Target, N-acetylmuramate alpha-1-phosphate uridylyltransferase (possibly one domain of it): MKAMILAAGKGERMRPLTLHTPKPLVPVAGQPLIEYHLRALAAAGVTEVVINHAWLGQQIEDHLGDGSRFGLSIRYSPEGEPLETGGGIFKALPLLGDAPFLLVNGDVWTDYDFARLQAPLQGLAHLVLVDNPGHHGRGDFRLVGEQVVDGDDAPGTLTFSGISVLHPALFEGCQAGAFKLAPLLRQAMAAGKVSGEHYRGHWVDVGTLERLAEAESLIGERA

Starting binder, a 65-residue minibinder: QKTKEEKFEEAKEAFEEMLIYIWNRYNEAYRRGGLTKEARELLRLFKELYRAYEKMIEEYEEERR

Here is the predicted structure of the unmutated complex.
Amino acid sequence: MKAMILAAGKGERMRPLTLHTPKPLVPVAGQPLIEYHLRALAAAGVTEVVINHAWLGQQIEDHLGDGSRFGLSIRYSPEGEPLETGGGIFKALPLLGDAPFLLVNGDVWTDYDFARLQAPLQGLAHLVLVDNPGHHGRGDFRLVGEQVVDGDDAPGTLTFSGISVLHPALFEGCQAGAFKLAPLLRQAMAAGKVSGEHYRGHWVDVGTLERLAEAESLIGERA
Amino acid sequence: QKTKEEKFEEAKEAFEEMLIYIWNRYNEAYRRGGLTKEARELLRLFKELYRAYEKMIEEYEEERR
Repeated sequence: MKAMILAAGKGERMRPLTLHTPKPLVPVAGQPLIEYHLRALAAAGVTEVVINHAWLGQQIEDHLGDGSRFGLSIRYSPEGEPLETGGGIFKALPLLGDAPFLLVNGDVWTDYDFARLQAPLQGLAHLVLVDNPGHHGRGDFRLVGEQVVDGDDAPGTLTFSGISVLHPALFEGCQAGAFKLAPLLRQAMAAGKVSGEHYRGHWVDVGTLERLAEAESLIGERA
Repeated sequence: QKTKEEKFEEAKEAFEEMLIYIWNRYNEAYRRGGLTKEARELLRLFKELYRAYEKMIEEYEEERR
């Protein structure tokens, strides 16, 4: 199974650290954030990774190279202009192929074991959901049995972790350009084609210095 | 002669360079030995200066309104 890491964000909430360094290369506990994902994907048996980028993307390519030092083969999908998550994945589909692939939000840190996602995909997507973080109590979606449905302000919402398995068929009918992923996921949910799980381990969206410090504390506990 | 905006931007850029320098020093210390006393002191200094940086920007933005 191939994987894609989403790394095209500008990282504005991490300024000034991201003025001259792309967010995926900002160190967390001494290691670039994206390298945690690369090592975890390799440990899970992934061999091929696609990384999209835009802001300072050449630095990402220069730093990571062909991925051989991680035991990986890395290919890059440069975006140049804003495509949003859906548009960026769509542009990368020729590199990802026709089979389901792992999708990893490069902005998060987690101890989730990606090897758990090697089972065959049953529908168009499988989402890893987490407890809502303190300031995001609204959540994104609900998990009913193994099915993911829209949250719709109902009680018991969970937050999408940014970790999933997607089938390329999710993008049938899309055209090149800028568009979001969430509407495609919601259409698939309405069709009963999105499964999920609730992960109760550690997950941090590294969007601020406070959240970065939280991630560093958790990483230090596991060293 | 520099405008008020130009003077602010120069001060802001100098502050940003200092923050980036201290951040790099912190991560170098972390790579050598983790959260040692040296690393914790650099992180504390960074956090204090980062708060000052944010306050400077907020006060300038309020003055412009």

No laboratory measurements went into these notes; every structure, contact and effect on binding is a computational prediction.

## Step 1: Glu16Pro/Leu19Ala/Tyr50Ile

The starting design served as the first reference. Two swaps fell on binder helix 1, where Glu16 packed against the target's Pro16 and Leu19, and Leu19 against the target's Pro16. The third was on helix 2, where Tyr50 lay against the target's Leu209.

The triple variant was inferior by the score, so the reference stayed. It had no reliably predicted placement, leaving its new contacts unreadable. Proline tends to disrupt a helix and alanine offers little surface, which may both have hurt, but the swaps were not separated.

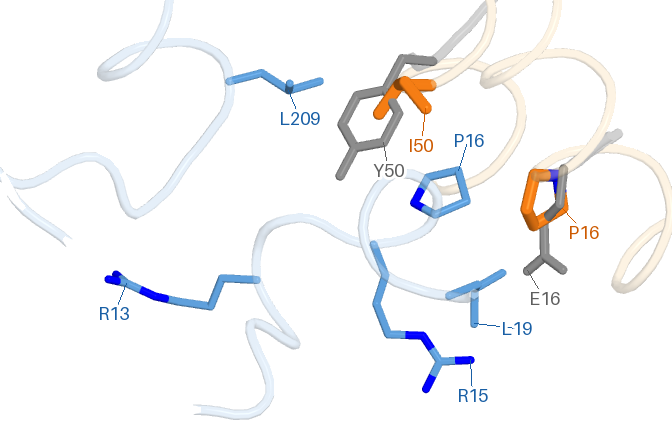
Close-up of Glu16Pro and Tyr50Ile laid onto the earlier design's pose, with old side chains gray, new ones orange, and target residues, including Pro16, Leu19 and Leu209, blue. These views use one predicted model apiece and draw its polar contacts as dashes; the discussion ignores those that don't recur across predictions.

## Step 2: Glu16Tyr

This swap tested position 16 alone. In the reference, binder Glu16 sat on helix 1 against the target's Pro16 and Leu19.

With tyrosine there, the design ranked far lower, and the reference was kept. The model could not place the variant dependably, so no new contact can be described. The much bulkier ring probably did not fit where glutamate had; being aromatic was evidently not enough.

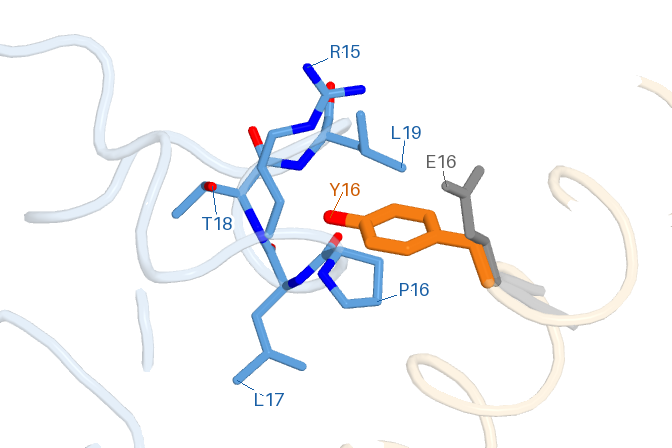
Close-up of Glu16Tyr laid onto the earlier design's pose, with the target's Pro16 and Leu19 among the residues drawn.

## Step 3: Leu19Met/Asn27Asp/Phe46Tyr

On helix 1, binder Leu19 touched the target's Pro16, while Asn27 packed on the target's Pro27 and its side chain hydrogen-bonded to the backbone of Gly30. On helix 2, Phe46 covered the target's Leu17 and Leu209.

Together the three swaps were far inferior by the score, and the reference did not change. The predicted pose was too uncertain to show what replaced those contacts. One plausible factor is that aspartate brings a negative charge and loses asparagine's amide, though the blame cannot be divided.

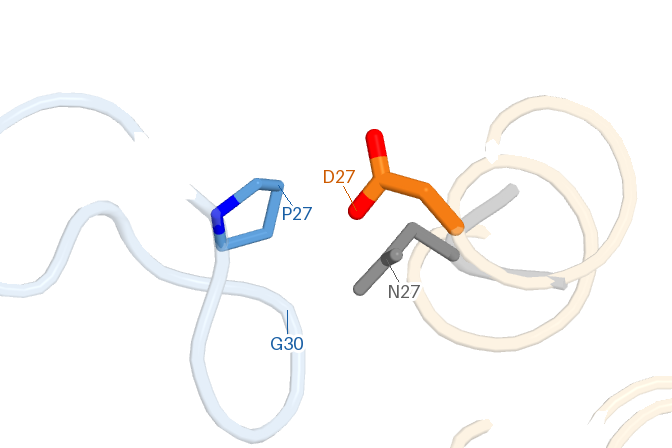
Close-up of Asn27Asp with the target's Pro27 and Gly30.

## Step 4: Tyr30Phe/Arg31Ile/Phe46Leu

Tyr30 and Arg31, neighbors on helix 1, packed on the target's Ala29 and Gly30 respectively. Phe46, on helix 2, rested on the target's Leu17 and Leu209.

The score barely separated this variant from the reference, which was retained. Phe30 still packed on Ala29, Ile31 had no steady target contact, and Leu46 kept Leu209 but not Leu17. Elsewhere, Trp23 gained Pro27 but lost Leu212, and Asn27 lost its hydrogen bond to Gly30. Tyr50 gained a hydrogen bond to the backbone of the target's Arg13. These gains and losses may have roughly balanced.

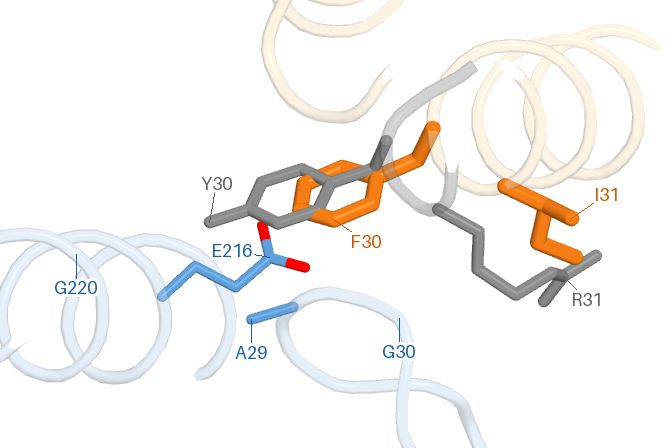
Close-up of Tyr30Phe and Arg31Ile with the target's Ala29, Gly30, Glu216 and Gly220.

## Step 5: Tyr30His/Tyr50Arg

Tyr30 was back in place, since step 4 had not been carried forward, and it lay against the target's Ala29. Tyr50, across on helix 2, packed on Leu209.

Again there was little to choose between variant and reference, and the reference stood. His30 packed on Ala29 and Gly30 and hydrogen-bonded to Ala29's backbone; Arg50 reached Leu209 and Glu210. Trp23 also gained packing on Pro27 and a hydrogen bond to its backbone. Against that, Arg31 lost Gly30 and Phe46 lost Leu209, so new polar contacts may have been paid for with lost packing.

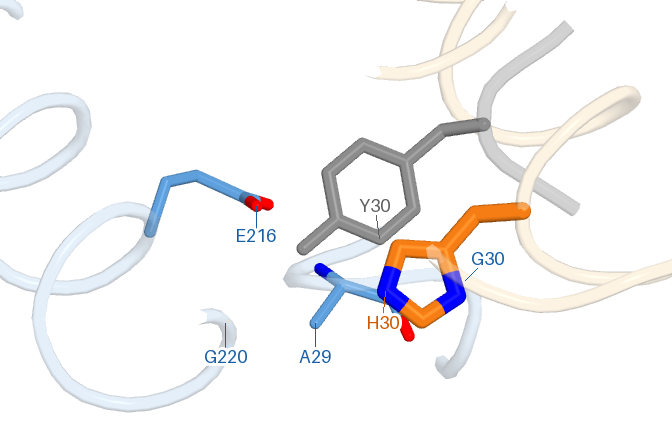
Close-up of Tyr30His with the target's Ala29, Gly30, Glu216 and Gly220.

## Step 6: Leu19Phe/Tyr30Ile

Both swaps were on helix 1. Leu19 packed on the target's Pro16, and Tyr30 on its Ala29.

This pair ranked lower, leaving the reference in place. No dependable arrangement emerged from the prediction. Isoleucine removes the aromatic ring at position 30, a possible cause, but the larger side chain at position 19 could equally have contributed.

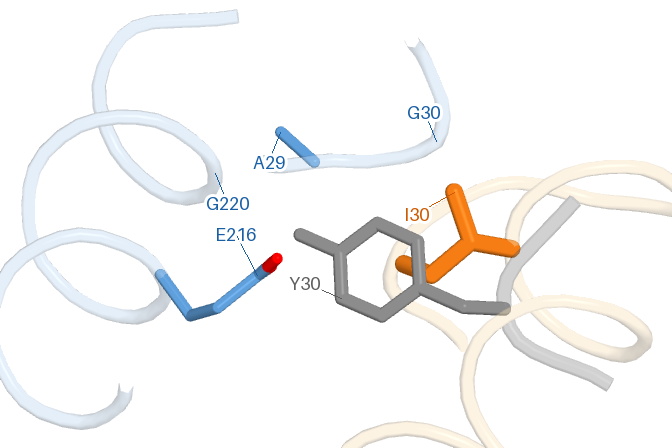
Close-up of Tyr30Ile with the target's Ala29, Gly30, Glu216 and Gly220.

## Step 7: Asn27Thr/Phe46Leu/Lys47Asn

Asn27 contributed its packing on the target's Pro27 and its hydrogen bond to Gly30's backbone. Phe46 packed on Leu17 and Leu209, while its helix 2 neighbor Lys47 had no steady target contact.

The combination was inferior by the score and was not carried forward. Its pose was unreliable, so the fate of the Gly30 hydrogen bond is unknown. Threonine is shorter than asparagine and lacks its amide, which may have weakened that site; the other two swaps remain possible contributors.

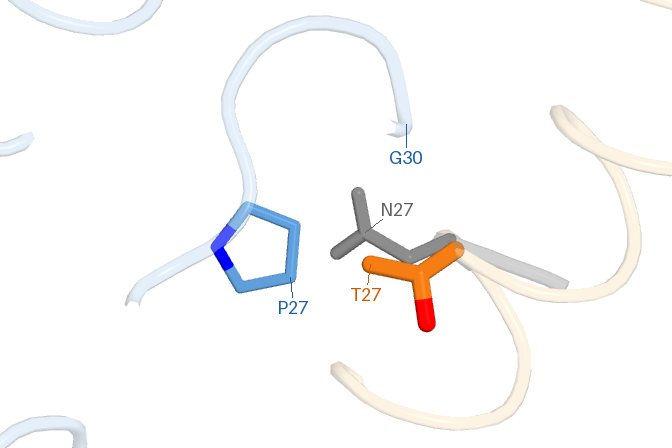
Close-up of Asn27Thr laid onto the earlier design's pose, with the target's Pro27 and Gly30.

## Step 8: Trp23Ile

Here only the helix 1 tryptophan changed. Trp23 packed on the target's Leu17 and Leu212.

By the score, the isoleucine variant was far inferior to the reference, which remained unchanged. The interface was no longer predicted with confidence. Isoleucine is greasy too, so hydrophobicity alone did not suffice; the likely loss was the broad aromatic surface.

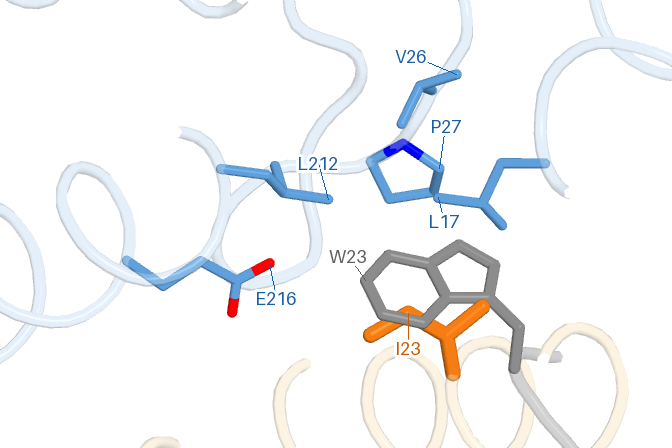
Close-up of Trp23Ile with the target's Leu17, Val26, Pro27, Leu212 and Glu216.

## Step 9: Tyr30Lys/Arg31Lys

These adjacent helix 1 residues packed on neighboring parts of a target loop, Tyr30 on Ala29 and Arg31 on Gly30.

With two lysines the design ranked far lower, and the reference was held. The variant's placement could not be trusted. Lysine at position 30 replaces an aromatic ring with a flexible charged chain, probably a poor match for Ala29. Arg31Lys preserves the positive charge, yet its own share of the result was not isolated.

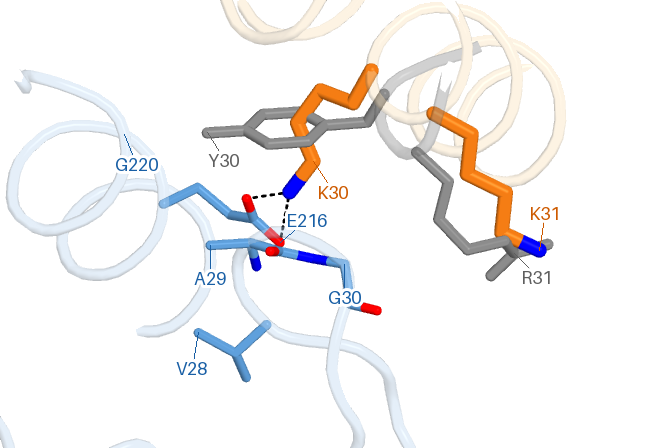
Close-up of Tyr30Lys and Arg31Lys with the target's Val28, Ala29, Gly30, Glu216 and Gly220.

## Step 10: Ile20Val/Tyr26Phe/Tyr30His

All three swaps lay along helix 1. Ile20 packed on the target's Pro16; Tyr26 packed on and hydrogen-bonded to Glu216; Tyr30 covered Ala29.

The variant was inferior by the score, and the reference carried on. No clear binding arrangement was predicted. Phenylalanine lacks the hydroxyl that let Tyr26 hydrogen-bond to the acidic Glu216, a reasonable suspect. His30 had appeared in step 5 without a clear penalty, but in different company.

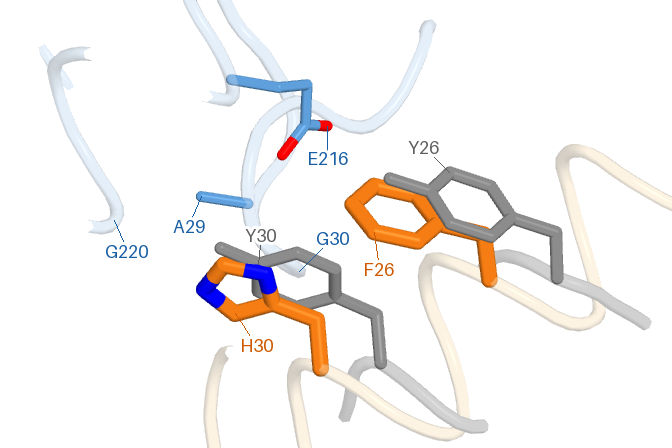
Close-up of Tyr30His and Tyr26Phe with the target's Ala29, Gly30, Glu216 and Gly220.

## Step 11: Trp23Ile/Phe46Val/Tyr50Gln

This step replaced three aromatic residues at once: Trp23 on helix 1, against the target's Leu17 and Leu212; Phe46 on helix 2, against Leu17 and Leu209; and Tyr50, also against Leu209.

The result ranked lower than the reference, which was kept. The contacts of the new side chains could not be read with any confidence. Losing aromatic surface beside several target leucines probably hurt, consistent with Trp23Ile alone in step 8.

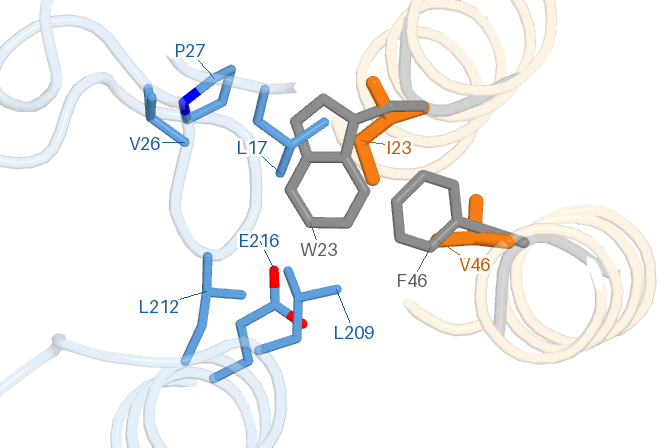
Close-up of Trp23Ile and Phe46Val laid onto the earlier design's pose, with target residues including Leu17, Leu209 and Leu212.

## Step 12: Arg31Phe/Lys47Met/Tyr50Arg

Arg31 packed on the target's Gly30 from helix 1. On helix 2, Lys47 made no steady contact and Tyr50 packed on Leu209.

This trio was inferior by the score, so the reference persisted. Its predicted interface was too uncertain to interpret. Phe31 gives up arginine's charge and hydrogen-bonding ability, which may matter, but nothing here shows whether that swap or another was responsible.

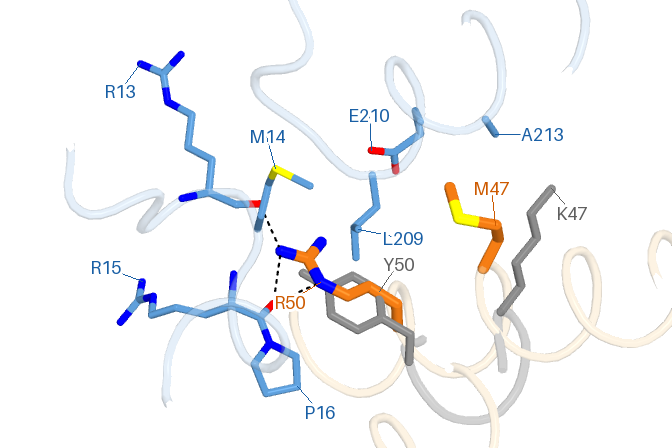
Close-up of Tyr50Arg and Lys47Met with target residues including Arg13, Pro16, Leu209, Glu210 and Ala213.

## Step 13: Lys47Phe

Lys47 changed alone this time. It sat on helix 2 beside Phe46, without a steady target contact.

The phenylalanine variant was far superior by the score and became the new reference. Phe47 packed on the target's Leu209 and Ala213, turning an idle position into a hydrophobic contact, the most likely reason for the gain. On helix 1, Trp23 added packing on Pro27 and a hydrogen bond to its backbone, and Arg31 hydrogen-bonded to Gly30's backbone.

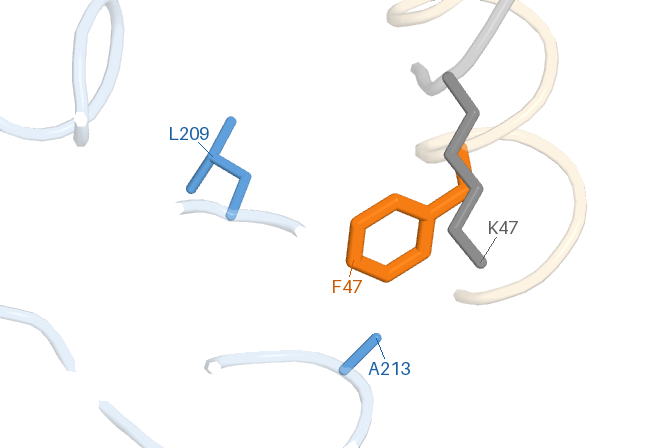
Close-up of Lys47Phe with the target's Leu209 and Ala213.

## Step 14: Lys4Ala/Tyr30Trp

Lys4, near the start of helix 1, had no steady target contact. Tyr30, farther along that helix, now packed on the target's Ala29 and Gly30.

The pair ranked higher than the step 13 design and replaced it as the reference. Ala4 still made no steady contact. Trp30 kept Ala29 and Gly30 and added Ala223, so its larger aromatic surface is the likelier source of the improvement, although Lys4Ala was not tested separately.

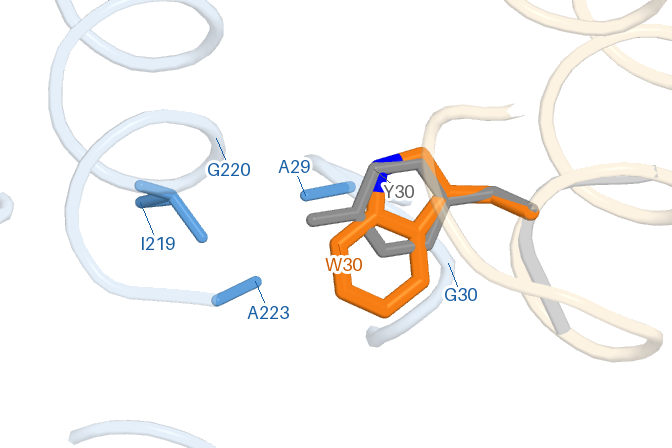
Close-up of Tyr30Trp with the target's Ala29, Gly30, Ile219, Gly220 and Ala223.

## Step 15: Trp23Asp

In the current reference, Trp23 packed on the target's Leu17, Pro27, Leu212 and Glu216 and hydrogen-bonded to Pro27's backbone.

Swapping it for aspartate left the design far inferior by the score, and the step 14 design remained the reference. No believable pose was recovered. A small, negatively charged side chain is probably poorly suited to a largely hydrophobic patch with the acidic Glu216 nearby.

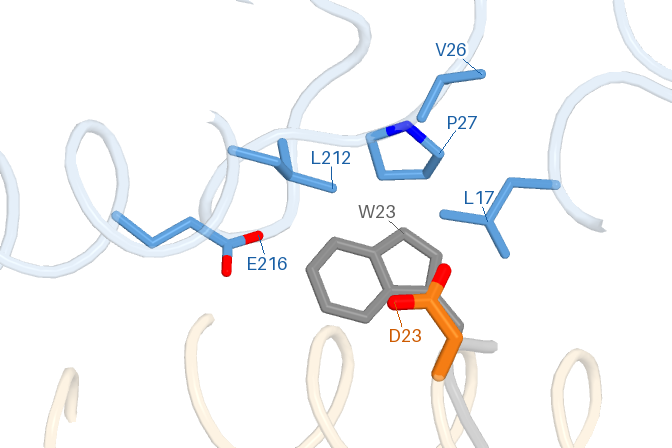
Close-up of Trp23Asp with the target's Leu17, Val26, Pro27, Leu212 and Glu216.

## Step 16: Trp23Tyr/Tyr26Lys/Leu43Met

Trp23 had the same contacts as in step 15, and Tyr26 packed on and hydrogen-bonded to the target's Glu216. Leu43, on helix 2, had no steady contact.

This variant was superior by the score and became the reference. Tyr23 packed on Leu17, Val26 and Leu212 and retained the hydrogen bond to Pro27's backbone. Lys26 formed a salt bridge with Glu216, a natural charge match that may explain part of the gain. Met43 made only marginal contact with Leu212, Ala213 and Glu216. Trp30 shifted, gaining Glu216 and Gly220 but losing Gly30 and Ala223. The three contributions cannot be separated.

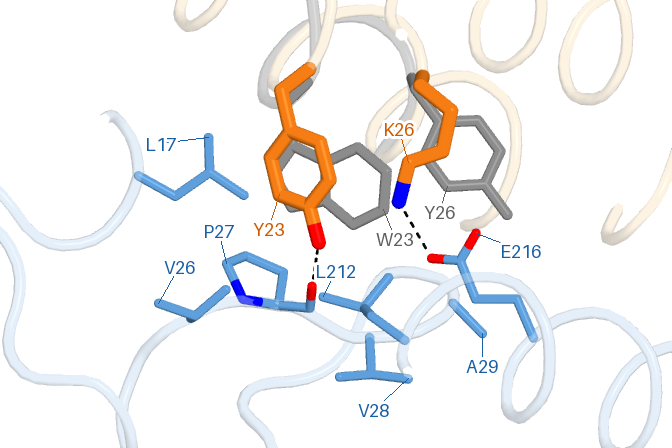
Close-up of Trp23Tyr and Tyr26Lys with target residues including Leu17, Val26, Pro27, Leu212 and Glu216.

## The design that finished on top

The step 16 design was the overall best, ranking far higher than the start. It carries Lys4Ala, Trp23Tyr, Tyr26Lys, Tyr30Trp, Leu43Met and Lys47Phe, and its interface was predicted with confidence.

Final binder: QKTAEEKFEEAKEAFEEMLIYIYNRKNEAWRRGGLTKEARELMRLFFELYRAYEKMIEEYEEERR

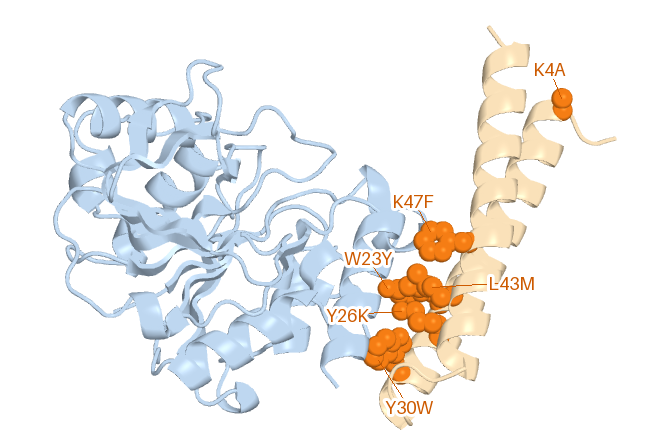
The whole final complex, with the target pale blue, the binder pale orange, and side chains that differ from the start shown as orange spheres.

## What this target wants from a binder

The predictions favor a hydrophobic, largely aromatic face on both binder helices. The clearest lesson is at position 47, where phenylalanine alone brought a large gain, apparently by covering the target's Leu209 and Ala213. Position 23 seems to need an aromatic side chain: isoleucine and aspartate each ranked far lower alone, while tyrosine succeeded in company. Position 30 also seems to favor a ring, with tryptophan in the best design; histidine gave mixed results, and isoleucine and lysine appeared only in losing combinations.

Polar groups help where they have a partner. Lysine at position 26 suits the target's acidic Glu216, though its benefit was not isolated. Asn27 and Arg31 are best kept for their hydrogen bonds to Gly30's backbone; no replacement improved the score, but none was tested alone.

Glu16 should not become tyrosine, and proline there is a risk. Leu19, Phe46 and Tyr50 are sensible to retain beside Pro16, Leu17 and Leu209, with the caution that their swaps always came in groups. Above all, the predictions advise against placing negative charge at position 23 or trading its ring for a merely greasy side chain.